The target is Bgt-50236 from Blumeria graminis.

Target sequence: MKFSIISGASTLYCILAPVQAFVIPPVRALLPAILPAPLPVPDPDREFRFHCPNGPIYSKAQVTEKALTARAIMQFNRIDDDFPNVFTSLNYNIPGELWYYPMAEGPGPHDFVIFNTQTRIVGAVSRTHHGNGPDIIEPCQFAYLA

Starting binder sequence: NFAGMFFTDEEYAQMMQQIPEDFMKEAAKLRAEWEADPDPNSKAAKAEYKRKMLKAIIKMVKQQADLMEAKEAQNQ

Backbone model:
Amino acid sequence: MKFSIISGASTLYCILAPVQAFVIPPVRALLPAILPAPLPVPDPDREFRFHCPNGPIYSKAQVTEKALTARAIMQFNRIDDDFPNVFTSLNYNIPGELWYYPMAEGPGPHDFVIFNTQTRIVGAVSRTHHGNGPDIIEPCQFAYLA
Amino acid sequence: NFAGMFFTDEEYAQMMQQIPEDFMKEAAKLRAEWEADPDPNSKAAKAEYKRKMLKAIIKMVKQQADLMEAKEAQNQ
Repeated sequence: MKFSIISGASTLYCILAPVQAFVIPPVRALLPAILPAPLPVPDPDREFRFHCPNGPIYSKAQVTEKALTARAIMQFNRIDDDFPNVFTSLNYNIPGELWYYPMAEGPGPHDFVIFNTQTRIVGAVSRTHHGNGPDIIEPCQFAYLA
Repeated sequence: NFAGMFFTDEEYAQMMQQIPEDFMKEAAKLRAEWEADPDPNSKAAKAEYKRKMLKAIIKMVKQQADLMEAKEAQNQ
């Protein structure tokens, strides 16, 4: 066991969890990071889980199965579907077009897997509906397993 | 155990690129049934095709994940 794994896991937790409040740098210190840093994307070769704001925990296998299903719908069953759909609400540290698909079937799905056109697992999000306001999209936090 | 299986991006792409012949036959059958409907653009015809195709896709995805798990176990 070398040091890189321990370091990486700690860094990812800190980046995702404790600084959600904001990153507001001084205006003259915005070069070249004018925008907030993109959200981290899990290493596909590691076992991970997503912890979503409303409590659900999704394994890598669970989100992967949903992303595979979504990708197959895009290829074989794309007729007037609400999902999968293009995802633009958050900025992730991966290039290319992102898509999202519900983790649960039934009325009012709240959690979604985020994947790209190569079907890589990019993230997961919770959508909270407010009756008088716009939906709130919050990233789920991932953690690697030992 | 299927729930504990790891998939790399390469394994994932291989699963989606290696669509089973059984699934391709079923998908073609479902497509042909939909196209033979008297009114294929109706909500009912579209909904029935989407329902049947989604079931076939879910089955195919689970079968592909099981095959990948079995292949890894054999290579151990």

Every structure here, like every gain, loss or lack of change in binding, is a computed estimate rather than a measurement.

## Design 1: L54V and M60Q

With L54V and M60Q, both in helix 4, the design scores below the starting binder. Binder L54 originally rests against target I73, while M60 only grazes target A72. The variant cannot be placed reliably on the target, so its contacts are unknown. Losing hydrophobic surface may be the cost, but neither edit can be singled out. The starting binder remains the current lead.

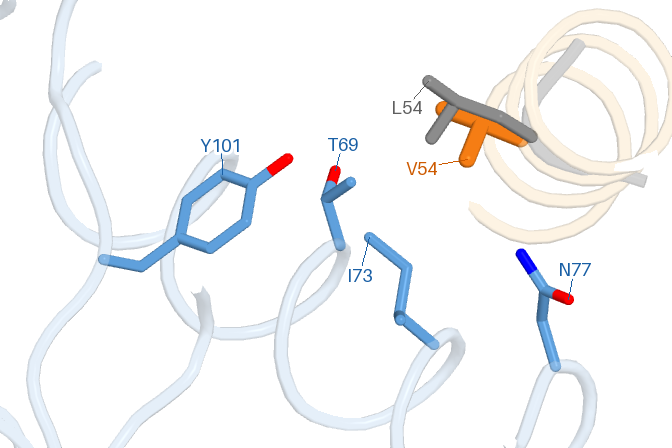
L54V near target T69, I73, N77 and Y101, with the old side chain gray, the new one orange and target residues blue. Dashes in these pictures mark polar contacts in a single prediction; only those that persist from model to model count as bonds in the text.

## Design 2: F6N and M15F

Pairing F6N in helix 1 with M15F in helix 2 greatly increases predicted affinity. Binder F6 lay against target E47, whereas N6 only brushes target E97 and T117. Position 15 trades target L68 for R71, A72 and Q75 as the binder shifts. Binder M5 also gains target M74 and W99, and binder F7 gains target R71.

A broad ring at 15 plausibly suits the surface formed by a small alanine and its long-chained neighbors, though either edit could drive the gain. Both are carried forward.

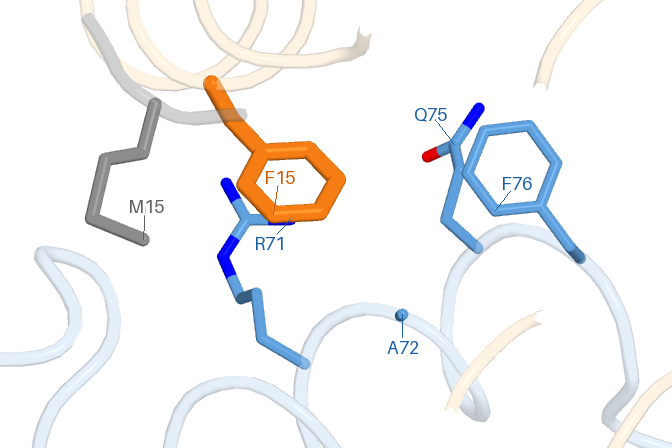
M15F with target R71, A72, Q75 and F76, the old binder overlaid on the new pose.

## Design 3: F15L

F15L alone sharply reduces predicted binding. The phenylalanine covered target R71, A72 and Q75, but leucine finds no lasting contact, and binder F7 loses target T117. Since both side chains are hydrophobic, the ring's reach and flat shape appear to be what matters. The current lead keeps F15.

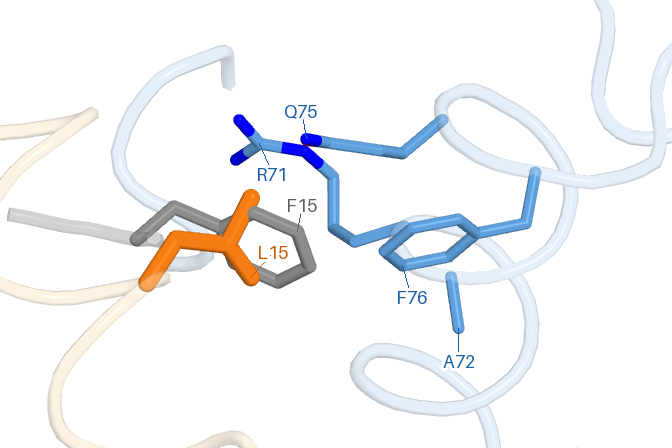
F15L beside target R71, A72, Q75 and F76.

## Design 4: M53L

The helix 4 edit M53L scores below the current lead. Methionine touches target F76 and N77, while leucine reaches only N77. The binder shifts: its K62 gains target E65, but its E11 leaves target T117 and Q118, and its K50 loses a backbone hydrogen bond to target N77. A flexible, unbranched chain may fit here more easily than a branched one, and M53 stays.

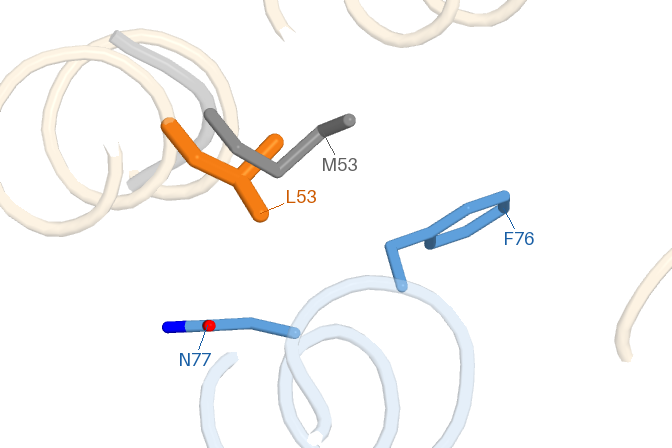
M53L beside target F76 and N77.

## Design 5: V61S

Predicted binding is greatly improved by V61S in helix 4. Serine keeps valine's contacts with target E65, L68 and T69, and adds hydrogen bonds to both the side chain and the backbone of T69. Elsewhere, binder F15, K62 and M68 gain target F76, E65 and T64, respectively.

The small hydroxyl probably anchors the helix, showing how a polar group can suit a packed site when it has hydrogen-bond partners. This design becomes the current lead.

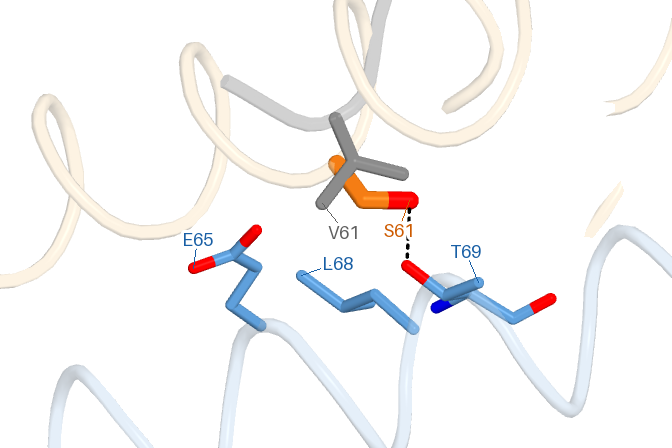
V61S with target E65, L68 and T69.

## Design 6: M5A, K62D and E72K

Together, M5A, K62D and E72K score far below the current lead and are dropped. In the lead, binder M5 lies on target M74 and W99, K62 touches target E65, and E72 forms a salt bridge with target K60, though it also sits near target E47.

No dependable pose emerges for the variant. Alanine removes hydrophobic bulk, and the reversals could set like charges against target E65 and K60, but their separate effects are unknown.

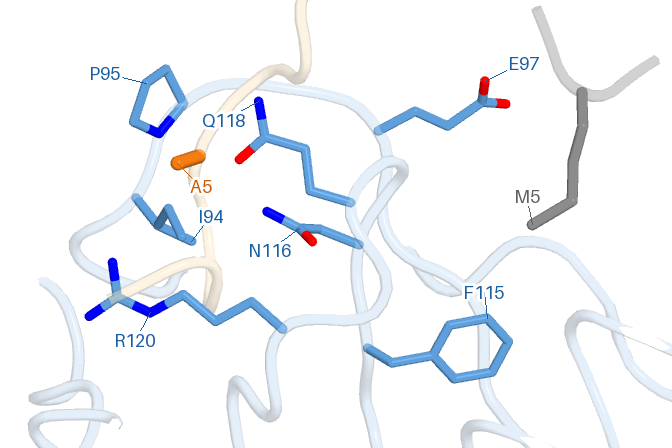
M5A overlaid on the lead's pose, with target residues including I94, P95, E97 and F115.

## Design 7: K46H and S61F

K46H and S61F, both in helix 4, cause a large decrease in predicted affinity. Binder K46 had rested on target I79, and S61 had hydrogen-bonded to target T69. The new binding arrangement is uncertain. Phenylalanine lacks the hydroxyl and may crowd the target helix, although the shorter histidine could also contribute. Neither edit is kept.

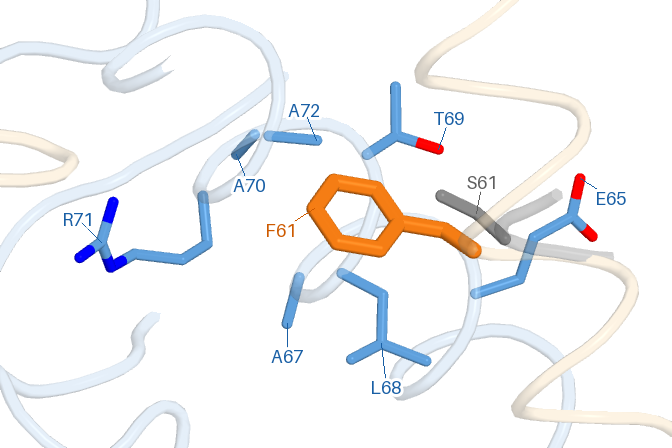
S61F overlaid on the lead's pose, near target E65, L68, T69 and A72.

## Design 8: N6I, Y12Q and F15Y

The combination of N6I, Y12Q and F15Y scores above the current lead. Where binder N6 skimmed target E97 and T117, I6 settles against target W99. Binder Y12 lay on target Q75, but Q12 only grazes it and R71. Binder Y15 retains target R71, Q75 and F76 while giving up A72. Binder A3 gains target Q75, and binder M5 and M53 lose target M74 and F76, respectively.

Hydrophobic packing on tryptophan is a plausible benefit, but it is not isolated here. All three edits pass into the current lead.

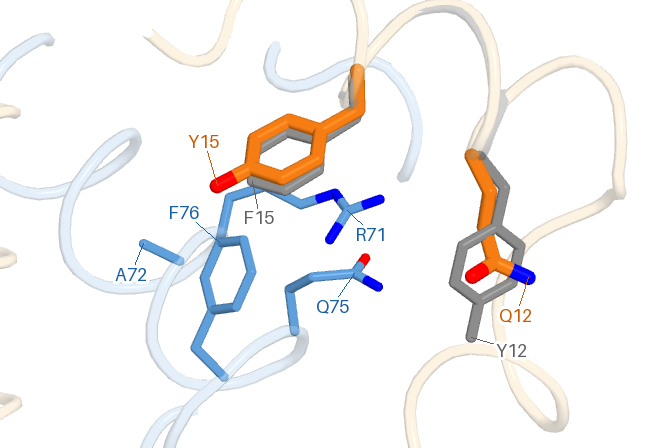
F15Y and Y12Q with target R71, A72, Q75 and F76.

## Design 9: Y15L, Y49E and K62Y

With Y15L, Y49E and K62Y, predicted binding is strongly reduced. The edits remove the binder's ring over target R71, Q75 and F76, the tyrosine that touches target I79 and hydrogen-bonds to the F76 backbone, and the lysine beside target E65. There is no trustworthy pose to inspect. Design 3 makes leucine at 15 a suspect without clearing the others, and the lead stands.

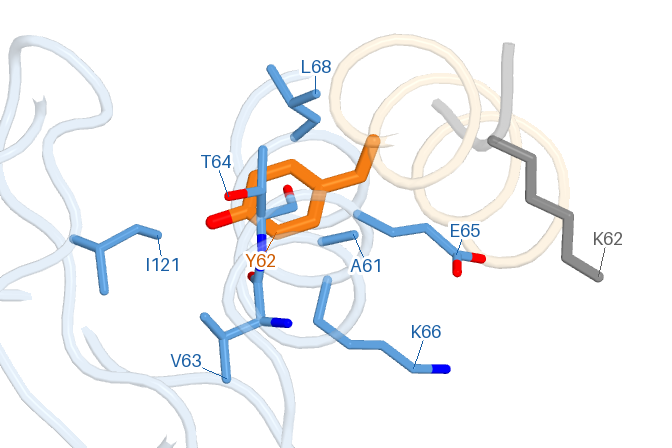
K62Y overlaid on the lead's pose, near target A61, T64, E65 and K66.

## Design 10: I6N, Y15L and A65V

Predicted affinity decreases with I6N, Y15L and A65V. Binder position 6 exchanges packing on target W99 for a hydrogen bond to E97, and L15 holds target R71 and Q75 but loses F76. Binder F2 also leaves target W99. In helix 4, V65 reaches target A61 and T64 as well as E65, which alanine already touched. That added packing may offset some of the losses, but the set is not adopted.

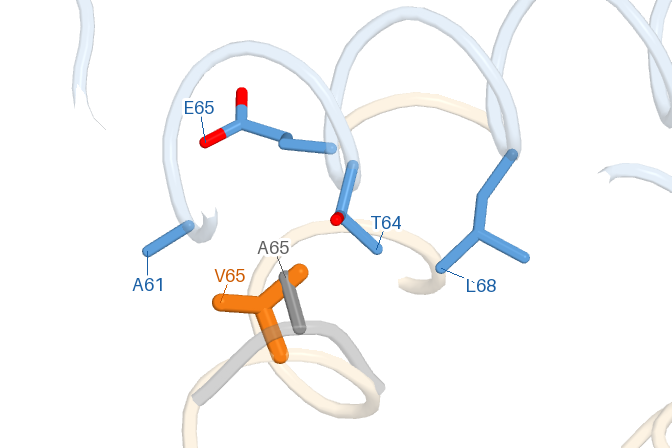
A65V with target A61, T64, E65 and L68.

## Design 11: Q12Y

Q12Y restores the starting residue in helix 2 and leaves predicted binding essentially unchanged. Tyrosine rests on target Q75, which glutamine hardly reached. Meanwhile, binder I6 gains target M74 and binder F2 loses target W99. Position 12 seems to accept either residue, suggesting that Y12Q contributed little to design 8. The current lead keeps Q12.

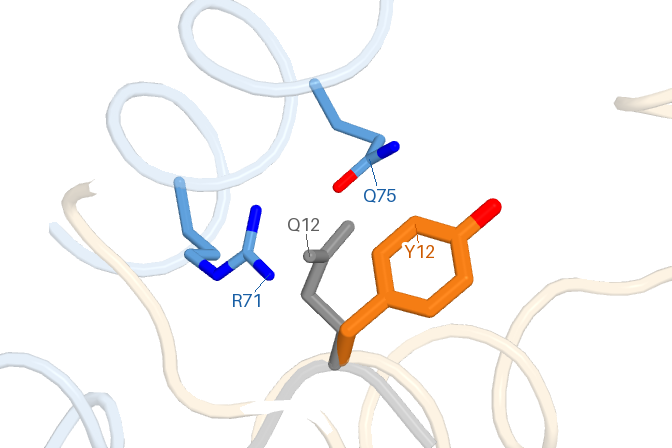
Q12Y beside target R71 and Q75.

## Design 12: I6Q, L54K and S61Y

A design carrying I6Q, L54K and S61Y scores far below the current lead and is set aside. Polar side chains replace the binder's hydrophobic contacts with target W99 and I73, and a large ring replaces the serine at target T69. The pose is unresolved. Tyrosine has a hydroxyl, but probably holds it too far out to mimic serine; the other edits may add to the loss.

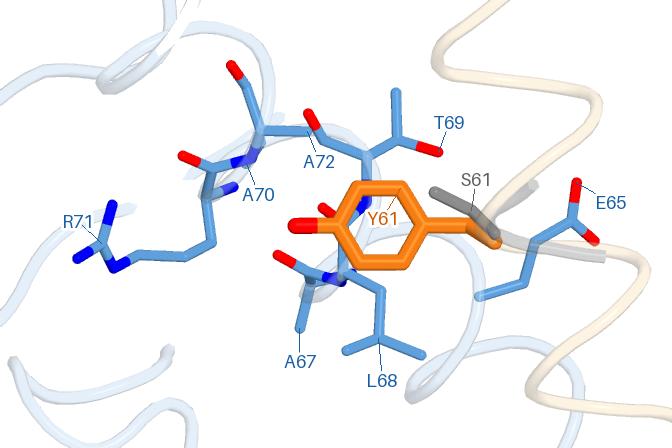
S61Y overlaid on the lead's pose, near target E65, L68, T69 and A72.

## Design 13: L54T and E72Y

After L54T and E72Y in helix 4, predicted affinity is about the same. Binder position 54 swaps packing on target I73 for a hydrogen bond to N77. Position 72 gives up its salt bridge with target K60 but also sheds a like charge near target E47. The tyrosine lies along target D45, R46 and E47, hydrogen-bonding to the E47 backbone, while binder E69 now brings its own negative charge close. Gains and losses may cancel, and neither edit is carried forward.

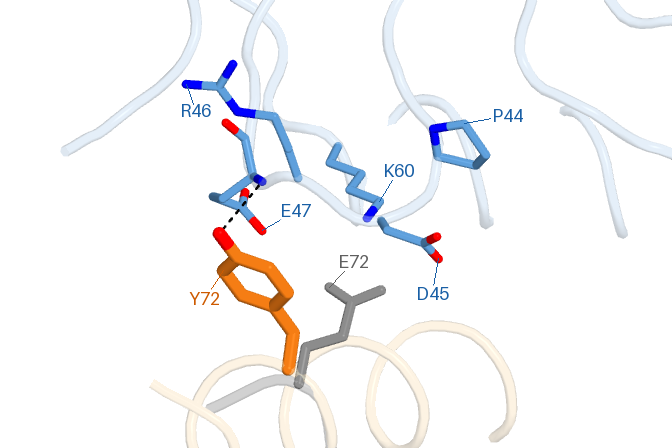
E72Y with target P44, D45, R46, E47 and K60.

## Design 14: F23Y, I57V and M68Q

F23Y, I57V and M68Q greatly reduce predicted binding. The binder takes a different pose: position 23 in helix 3 moves from target F76 to T117, and position 57 in helix 4 leaves target T69, A72 and I73 for M74 and W99. Binder Q68 has no stable partner, whereas M68 touched target T64. Each edit lowers hydrophobic character, which may undermine the original fit, but the rearrangement obscures their individual roles. None is retained.

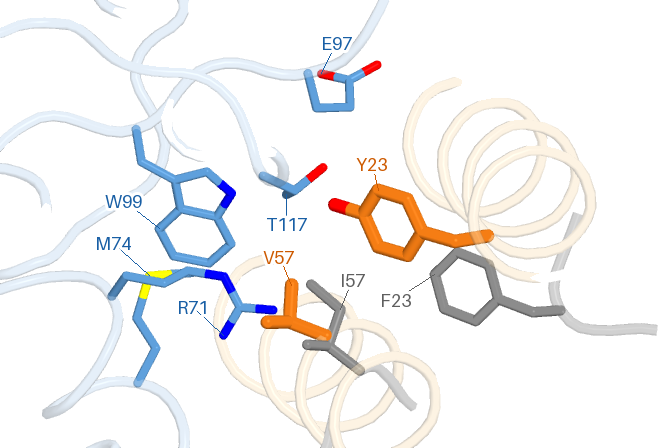
I57V and F23Y with target R71, M74, E97, W99 and T117, the old binder overlaid on the new pose.

## Design 15: E11L, Y15N and M53R

Predicted affinity decreases steeply with E11L, Y15N and M53R. Binder M53 simply touched target N77, while R53 hydrogen-bonds to its backbone and forms a salt bridge with target D81. However, the binder shifts. Position 11 loses target Q118 and its hydrogen bond to T117, N15 makes no lasting contact, and helix 1 loses packing on target Q75, R78 and W99. A new salt bridge apparently cannot repay these losses, so the lead is kept.

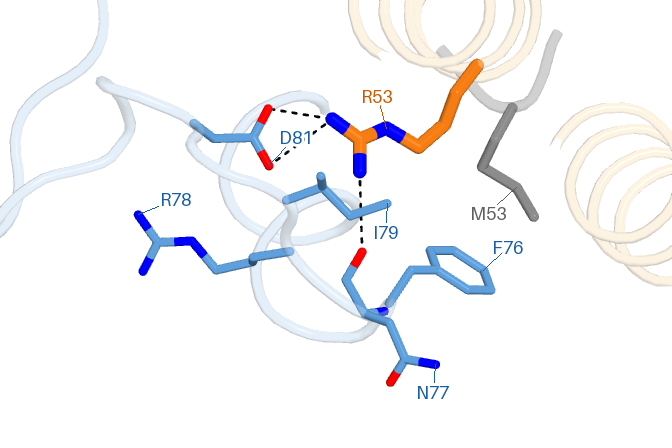
M53R with target F76, N77, R78, I79 and D81.

## Design 16: Y15L and S61A

Combining Y15L with S61A gives a design that scores far below the current lead. Binder L15 keeps target Q75 but loses R71 and F76. Binder A61 fits against target E65, L68 and T69 without serine's hydrogen bonds. Small size alone may therefore be insufficient at 61, although the leucine could account for much of the decrease. Both edits are dropped.

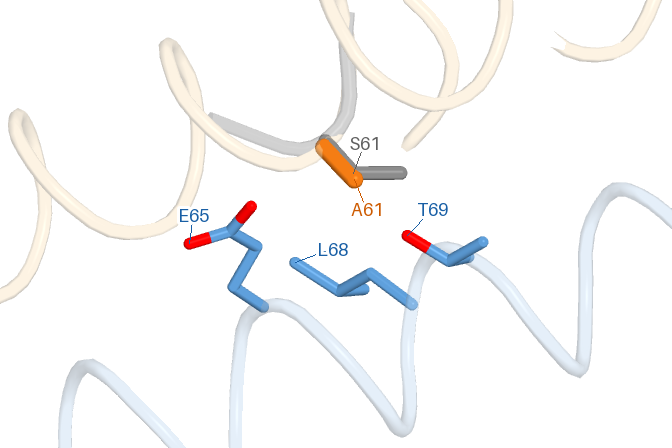
S61A with target E65, L68 and T69.

## Design 17: F23L

On its own, F23L scores about level with the current lead. Leucine preserves the contact with target F76. Binder Y15 and M16 lose that residue, but binder A27 gains it, and binder Q12 hydrogen-bonds to target R71. Unlike position 15, this site seems content with a sizeable hydrophobic side chain that has no ring. F23 stays in the lead.

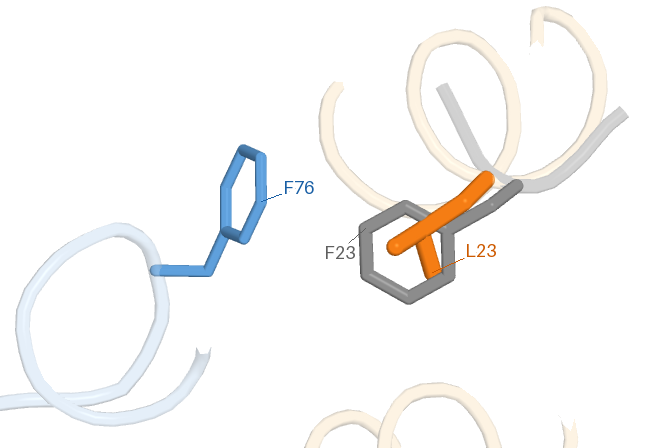
F23L beside target F76.

## Design 18: Y15K

The single edit Y15K greatly decreases predicted affinity. Lysine holds none of tyrosine's contacts with target R71, Q75 and F76, and binder F2 loses target M74, R78 and W99. A flexible, charged chain offers no flat face and may be repelled by target R71. As in design 3, the ring appears important, and Y15 is retained.

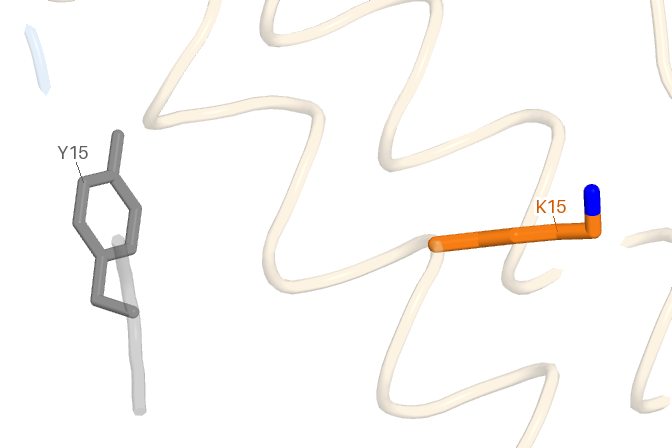
Y15K with the old binder overlaid on the new pose and no target residue near enough to draw.

## Design 19: F23V and K50I

With F23V and K50I, predicted binding is severely reduced. In the current lead, binder F23 touches target F76. Binder K50 lies along target I79, hydrogen-bonds to its backbone and forms a salt bridge with target D81, while its own backbone bonds to target N77.

The variant's placement is too uncertain to give contacts. Isoleucine cannot supply lysine's charge, and valine may be too short to reach target F76, so either edit could be responsible. Neither is kept.

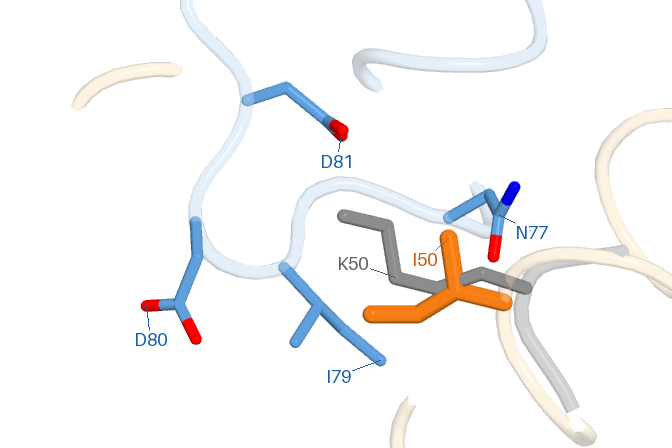
K50I overlaid on the lead's pose, with target N77, I79, D80 and D81.

## What the predictions favor

The best design overall is design 8, which scores far above the start and has a confidently predicted interface. Its net edits are F6I, Y12Q, M15Y and V61S.

Final binder sequence: NFAGMIFTDEEQAQYMQQIPEDFMKEAAKLRAEWEADPDPNSKAAKAEYKRKMLKAIIKMSKQQADLMEAKEAQNQ

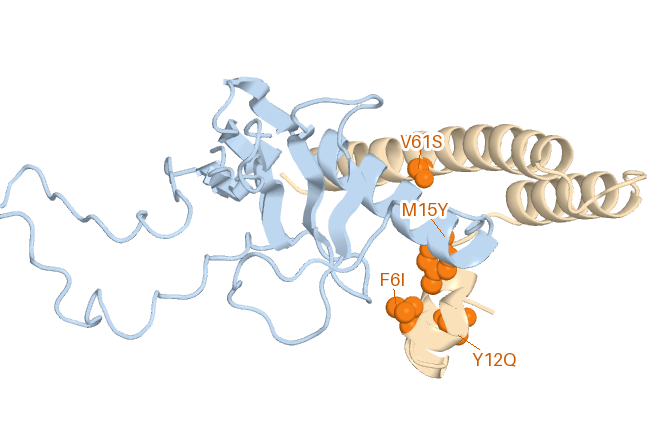
The final complex, with the target pale blue, the binder pale orange and side chains that differ from the start as orange spheres.

The predictions most clearly favor an aromatic ring at binder position 15, against target R71, Q75 and F76, and a serine at 61 that hydrogen-bonds to target T69. Single edits support both, and also favor methionine over leucine at 53, beside target N77.

Evidence for the surrounding contacts is less direct. Hydrophobic binder residues F2, I6 and F7 cover the patch around target M74 and W99, while binder I57 meets target T69, A72 and I73. Binder Y49 and K50 grip the target stretch from F76 to D81 through packing, hydrogen bonds and a salt bridge. There is some latitude: binder position 12 accepts glutamine or tyrosine, 23 accepts phenylalanine or leucine, and L54T with E72Y is neutral as a pair.

The predictions argue against leucine or lysine at binder position 15. With less certainty, because these edits come in combinations, they also disfavor bulky rings at 61, charge reversals at 62 and 72, and removing the hydrogen-bonding side chains of binder E11, Y49 and K50.